Client: What is the target, and where is the site?

Consultant: It is a DUF4412 domain-containing protein from Planctomycetia, possibly just one domain of it. The site consists of a helix rich in aromatic side chains, the neighbouring strands and nearby loops.

Client: Here is the target sequence: MPLKAPTLLLLLASPVCAAGSYKEAPQEVELTINGEKHLLMEGQASRIEVNGRAVSARVVRRPASTLKVDRFTFTYPSSFSLLKSQDGGDSSASWMLKGKKCQLTIHRKDKSTTLEFLTEHMSEFYKGISDVKRVREKSVSLTCGSRTVKGVRFLMDTKREGTNYQDYFQLPVKSERYNYFLVVHAKPGDTEADQAKDMLASTLQ

And here is the starting nanobody: DVQLQESGGGLVQAGGSLRLSCAASGSKIENFSVGWWRQAPGKEREFVARIYILGYKKLADSVKGRFTISIDSAENTLALQMNRLKPEDTAVYYCFAYSYKEYWGQGTQVTVSS

Here is the predicted structure of the unmutated complex.
């Protein structure tokens, strides 16, 4: 059975193990509706009155999870599933964070691998996918603390799924043996992807 | 530099299977985009399958569902598993590696009889 083209874009080699997540203790949350304040306990259904009517409300905070990549630790939303893969032996590995409509993957490669080498043939690769009508290459950036990391965006117009992007960044981490790269697949305007990028980048200090 | 040595070719009946191997030496195969091309007598070399540096795989339409490409990093080898072979798969199969220039193996003959 053939796979759909967008599924092929998201698939990477080798199976991975999922990591567990942790939950923080519930906290009291203040909700304002129509100028009225309501106190709710995070994660619990509460009865509140809105315009004279009783309604059931629940507030949930999505906790953060941590991912260790060699000696580095990243923070990501707990709603993402973690898939880890080792391809290319001990020198190459990947850690995939899969969200509802997006995917962020950290790739470890030998120190000789540059962002330019990773990306120089990717436009032609994406153009070769049958569902893809057009590929445009653009500059993008990721803010990591006080540093701005430049990257490459491939913007893909598809026949069946609208416009998607693939962003490529070299992560600004120090290692004598390896370079680390972040690849993000999402639709433009995907807030889940934007939040995950920001959370991951905020821990690269 | 990398040197590439193919093996596993031979004669097989239609519907059969073969596994080609490409041993890399001089450099780790994981530092290259690697693949397989083939050339039938009197024809131009044509793409069969490729693994890009980040592990993305692409196969030619004519071999999708029948061929599988993989890397064994511990053995520093590239493999092509060919199933349900057809006479039109008859060709010399070349291992290919790329980083900043092209590297090619010497080729291995695959012959599929009807």
């Amino acid at each position: 059975m053939p796979l759909k083209a967008p599924t092929l874009l998201l698939l990477l080699a080798s199976p991975v193990c999922a990591a567990g997540s942790y939950k923080e203790a519930p906290q009291e949350v203040e909700l304002t509706i129509n100028g009225e304040k309501h106190l709710l306990m995070e994660g619990q259904a509460s009865r509140i009155e809105v315009n004279g009517r009783a309604v059931s409300a629940r507030v949930v905070r999505r906790p953060a999870s941590t991912l260790k990549v060699d000696r580095f630790t990243f923070t990501y939303p707990s709603s993402f599933s973690l898939l880890k893969s080792q391809d290319g032996g001990d020198s190459s590995a990947s850690w995939m964070l899969k969200g509802k409509k997006c995917q962020l993957t950290i790739h470890r490669k030998d120190k000789s691998t540059t962002l330019e080498f990773l990306t120089e043939h990717m436009s032609e690769f994406y153009k070769g996918i049958s569902d893809v009508k057009r590929v445009r290459e653009k500059s993008v950036s990721l803010t990591c603390g006080s540093r701005t990391v430049k990257g490459v965006r491939f913007l893909m117009d598809t026949k069946r799924e609208g416009t998607n992007y693939q962003d490529y960044f070299q992560l600004p981490v120090k290692s004598e043996r390896y370079n680390y790269f972040l690849v993000v697949h999402a639709k433009p305007g995907d807030t889940e992807a934007d939040q995950a990028k920001d959370m991951l980048a905020s821990t690269l200090q | 530099d990398v040197q590439l040595q193919e093996s596993g070719g031979g004669l097989v009946q239609a519907g059969g299977s073969l596994r080609l191997s490409c041993a890399a030496s001089g450099s780790k195969i994981e530092n290259f985009s690697v693949g397989w091309w083939r050339q039938a007598p009197g024809k131009e070399r044509e793409f069969v399958a490729r693994i890009y540096i980040l592990g993305y795989k692409k196969l030619a339409d004519s071999v999708k569902g029948r061929f599988t490409i993989s890397i064994d990093s511990a053995e520093n080898t590239l493999a092509l598993q060919m199933n349900r072979l057809k006479p039109e798969d008859t060709a010399v199969y070349y291992c290919f590696a790329y980083s900043y220039k092209e590297y090619w193996g010497q080729g291995t003959q695959v012959t599929v009889s009807s």

Consultant: Numbering is sequential along each chain, with no antibody scheme. All structures and binding effects here are computed, not measured. Each trial is compared with the reference, the best design so far, which is initially the starting nanobody.

Client: The first trial is N31D, in the binder's CDR1. What happens?

Consultant: Predicted binding is weaker. N31 rests against the target's D110, whereas the variant has no reliable placement. Aspartate would put one negative charge beside another, but the broader inference is that this spot suits a neutral amide.

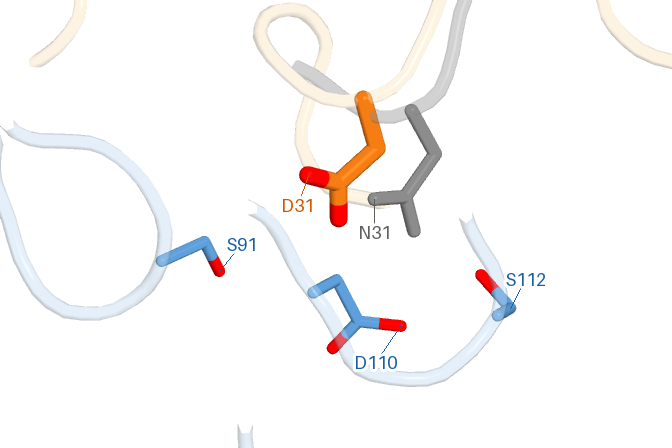
N31D with target residues S91, D110 and S112; in the close-ups, the old side chain is gray, the new one orange and the target blue. Throughout, dashed lines are the polar contacts of just the one model drawn; the description keeps to bonds found in a majority of the models.

Client: What about E30Y, next door?

Consultant: The modelled interface deteriorates. E30 lies against the target's S91 and hydrogen-bonds to it. With tyrosine, the binder's position becomes uncertain. A flexible carboxylate probably suits this polar loop better than a bulky ring does.

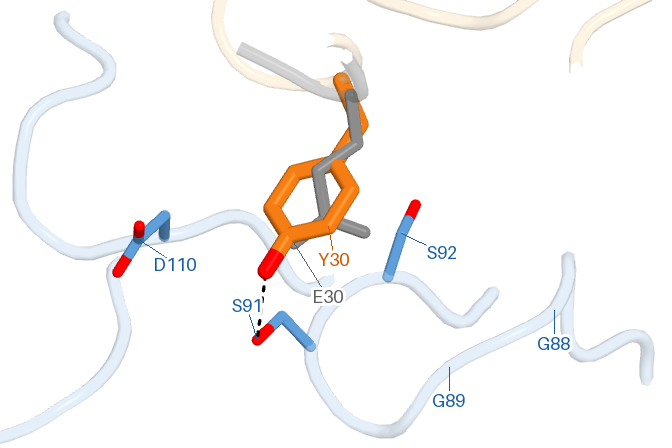
E30Y with target residues G88, G89, S91, S92 and D110.

Client: How does K58E, in CDR2, compare?

Consultant: It is about level by the score. Lysine and glutamate both lean on the target's F125, suggesting that the side chain's carbon stem matters more than its charge. The binder's E30 gains contact with the target's S92, including a backbone hydrogen bond, without a net benefit. K58 stays.

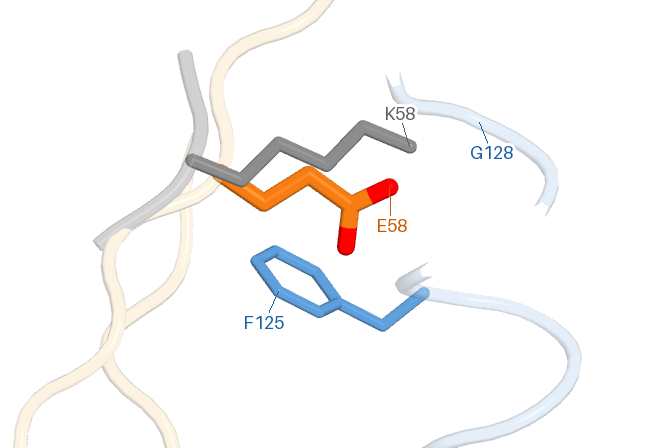
K58E with target residues F125 and G128.

Client: And E102K, in CDR3?

Consultant: The modelled interface improves. Neither glutamate nor lysine keeps any consistent hold on the target, so the contacts do not explain the gain. An effect on overall charge or loop shape is possible. The variant becomes the reference.

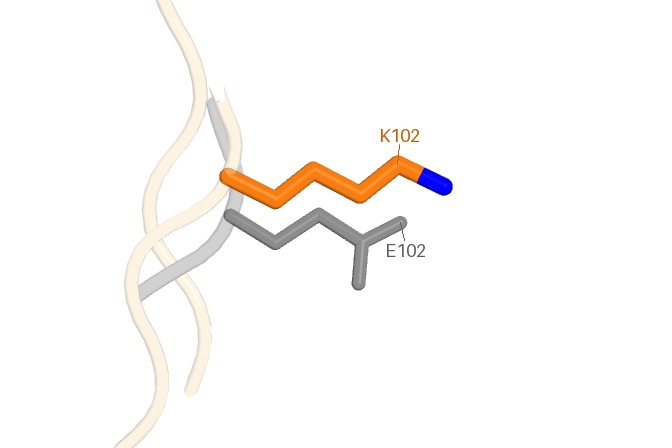
E102K, with no target residue near enough to draw.

Client: What does Y56I do in CDR2?

Consultant: Predicted binding is much weaker. Y56 nestles against the target's L8, M122 and F125, while the isoleucine variant finds no dependable binding position. Both side chains are hydrophobic, so this patch seems to need the reach and flat face of the ring.

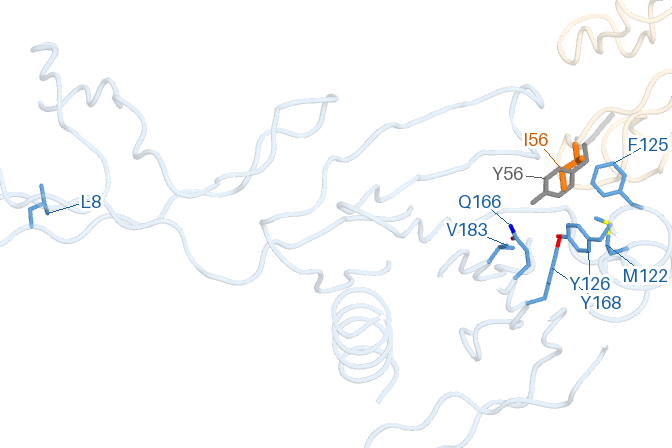
Y56I with target residues including L8, M122, F125 and Y126.

Client: How does S99Q, in CDR3, fare?

Consultant: It is superior by the score. Serine only grazes the target's F117 and E120. Glutamine lies against F117 and hydrogen-bonds to the target's S112, and the binder's R50 gains a hydrogen bond to the target's H121. The longer side chain plausibly offers both a surface for the ring and a polar tip for the loop. Q99 joins K102 in the reference.

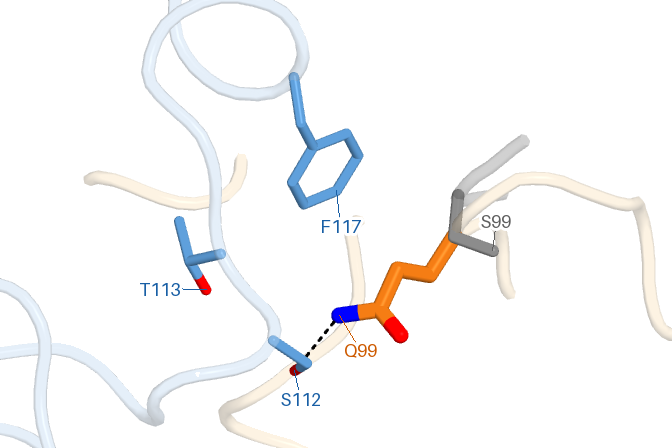
S99Q with target residues S112, T113 and F117.

Client: What comes of G55T, in CDR2?

Consultant: The modelled interface deteriorates sharply. Glycine just brushes the target's T7, and threonine just brushes its D87. Elsewhere, the binder's E30 loses a hydrogen bond to the target's S91 backbone, and its R50 loses the one to H121. Glycine may allow a backbone turn that branched threonine resists, which would spread the disturbance.

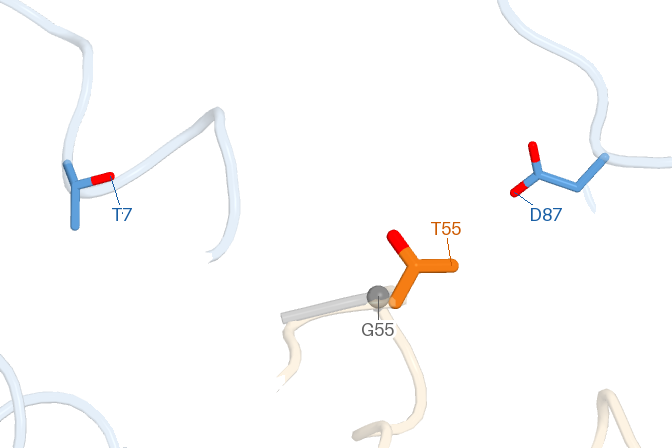
G55T with target residues T7 and D87.

Client: Back in CDR1, what about N31I?

Consultant: It is inferior by the score. The binder shifts on the target, and asparagine's contact with D110 gives way to a faint touch between isoleucine and the target's F117. Since both an acidic and a hydrophobic replacement fare worse, this position appears to prefer a side chain that is polar but uncharged.

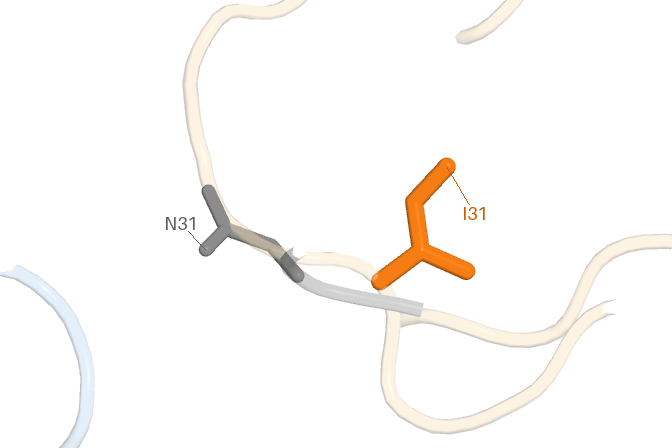
N31I with the two binders overlaid and no target residue near enough to draw.

Client: What is the result of S33E, also in CDR1?

Consultant: Predicted binding is stronger. Serine hardly reaches the target's F117, whereas glutamate sits against the target's H121 and hydrogen-bonds to it. A histidine ring can donate a hydrogen bond to a carboxylate, and the extra length probably brings the pair into range. The reference now carries E33, Q99 and K102.

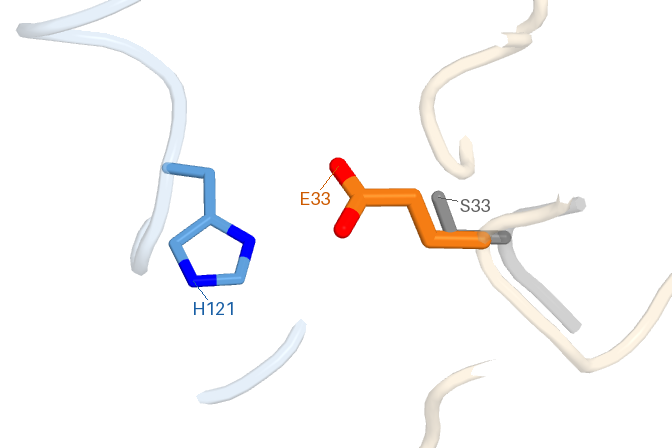
S33E with target residue H121.

Client: And E33W, at that same position?

Consultant: By the score, it is far inferior. Tryptophan presses against the target's F117 and H121, but glutamate's hydrogen bond is gone, and the binder's Y98 loses its own contact with H121. The large ring may crowd that neighbour. Taken with serine, this suggests the position needs reach and a polar partner for histidine, which bulk cannot replace.

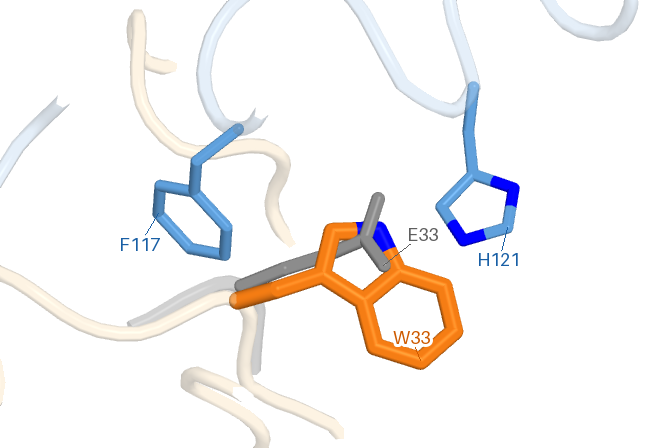
E33W with target residues F117 and H121.

Client: How about Y100E, in CDR3?

Consultant: Predicted binding is essentially unchanged. In the reference, Y100 lies on the target's F117 and hydrogen-bonds to its T114 and S112 backbone. Glutamate makes no lasting contact, and the binder's E30 ends up near the target's similarly charged D90. The contacts do not explain why this costs so little. Y100 is retained.

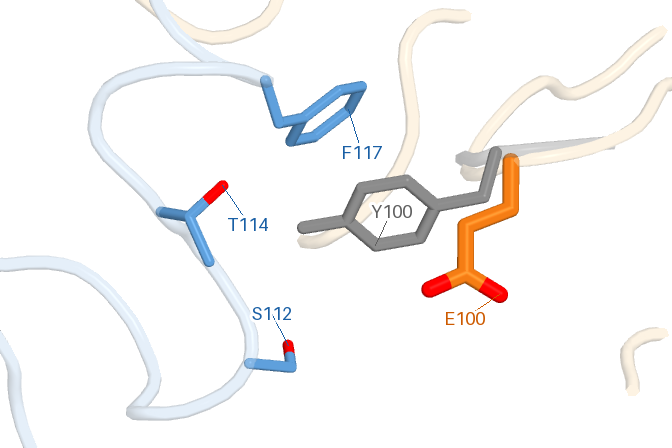
Y100E with target residues S112, T114 and F117.

Client: What does F32Y do in CDR1?

Consultant: The modelled interface holds about steady. Either ring only skims the target's F117, and the added hydroxyl finds no partner on the target. The reference keeps F32.

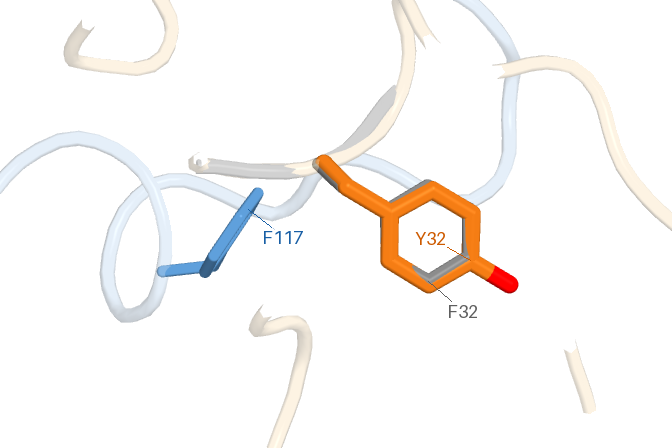
F32Y with target residue F117.

Client: And K57I, in CDR2?

Consultant: The two designs are roughly equal by the score. Lysine and isoleucine alike have only marginal contact with the target's F125. A salt bridge appears between the binder's K28 and the target's D90, but brings no overall gain, so K57 remains.

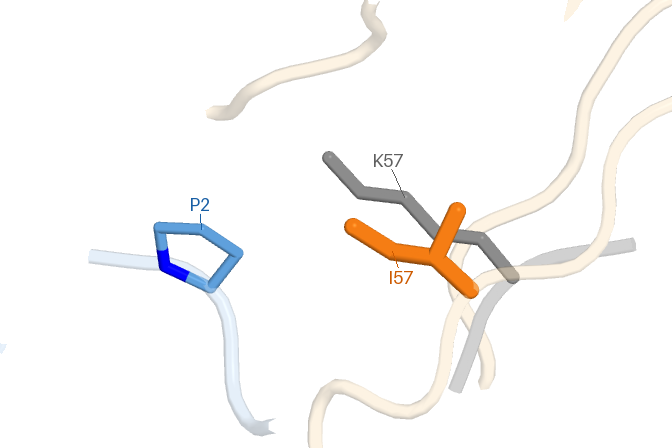
K57I with target residue P2.

Client: What happens with Y52S, in the same loop?

Consultant: Predicted binding is weaker. Y52 spans the target's H121 and F125, while serine keeps only F125. The binder's E33 and R50 also come against F125, and its Y56 meets the target's Y126. These new contacts apparently cannot make up for a ring that covers both side chains on the helix.

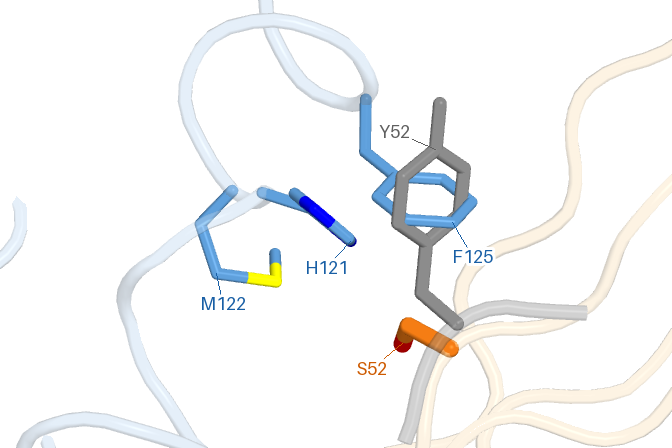
Y52S with target residues H121, M122 and F125.

Client: How does L54Y, also in CDR2, turn out?

Consultant: The modelled interface deteriorates greatly. L54 tucks in among the target's H107, L118 and Y168, where helix meets strands. The tyrosine variant cannot be placed with confidence, so its contacts are unknown. The likely explanation is that this recess fits leucine but not a longer, rigid ring with a polar tip.

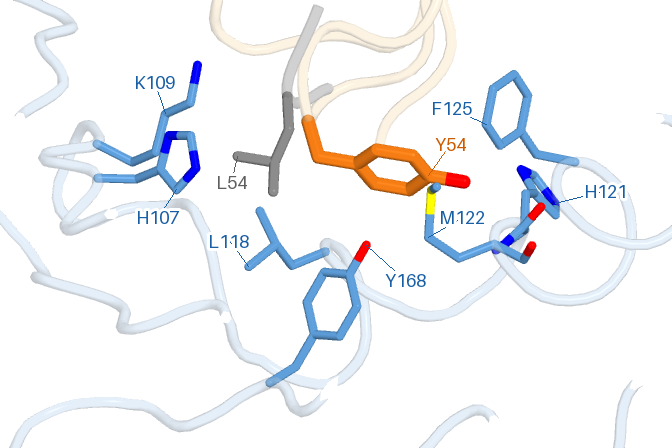
L54Y overlaid on the reference's pose, with target residues including H107, L118 and Y168.

Client: Which design is best overall?

Consultant: The one combining S33E, S99Q and E102K. Its predicted binding is much stronger than the starting nanobody's, and its interface is modelled with confidence. Its sequence is: DVQLQESGGGLVQAGGSLRLSCAASGSKIENFEVGWWRQAPGKEREFVARIYILGYKKLADSVKGRFTISIDSAENTLALQMNRLKPEDTAVYYCFAYQYKKYWGQGTQVTVSS

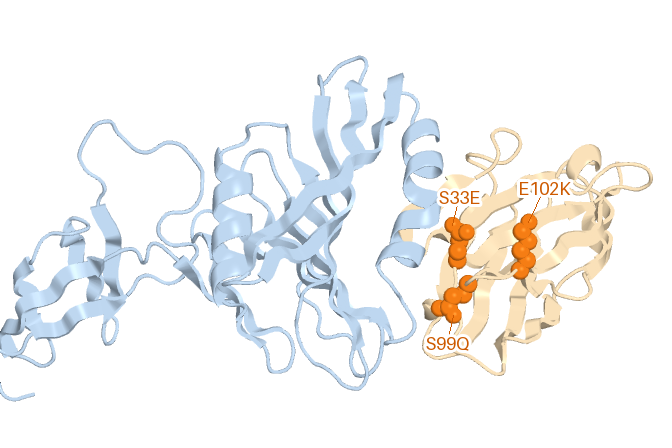
The whole final complex, with the target pale blue, the binder pale orange and side chains that differ from the start as orange spheres.

Client: So what does this target want from a binder?

Consultant: The predictions favor a closely fitted hydrophobic centre in CDR2. That means aromatic rings at binder positions 52 and 56 to cover the target's H121, M122 and F125, leucine at 54 for the recess beside L118, and glycine at 55. The binder's I53 and Y98 also lie on the helix, hydrogen-bonding to the target's K109 and E120 respectively, and R50 forms a salt bridge with its E124, though no trial varies those positions.

Around that centre, the predictions favor polar side chains that reach a target partner: E30 for S91 and S92, neutral N31 beside D110, E33 for H121, and Q99 for S112 and F117. Lysine is preferred to glutamate at binder position 102 for reasons that remain unclear, while 32, 57, 58 and 100 tolerate the substitutions tried. They argue against large rings at 30, 33 or 54, smaller side chains at 52 or 56, threonine at 55, and aspartate or isoleucine at 31.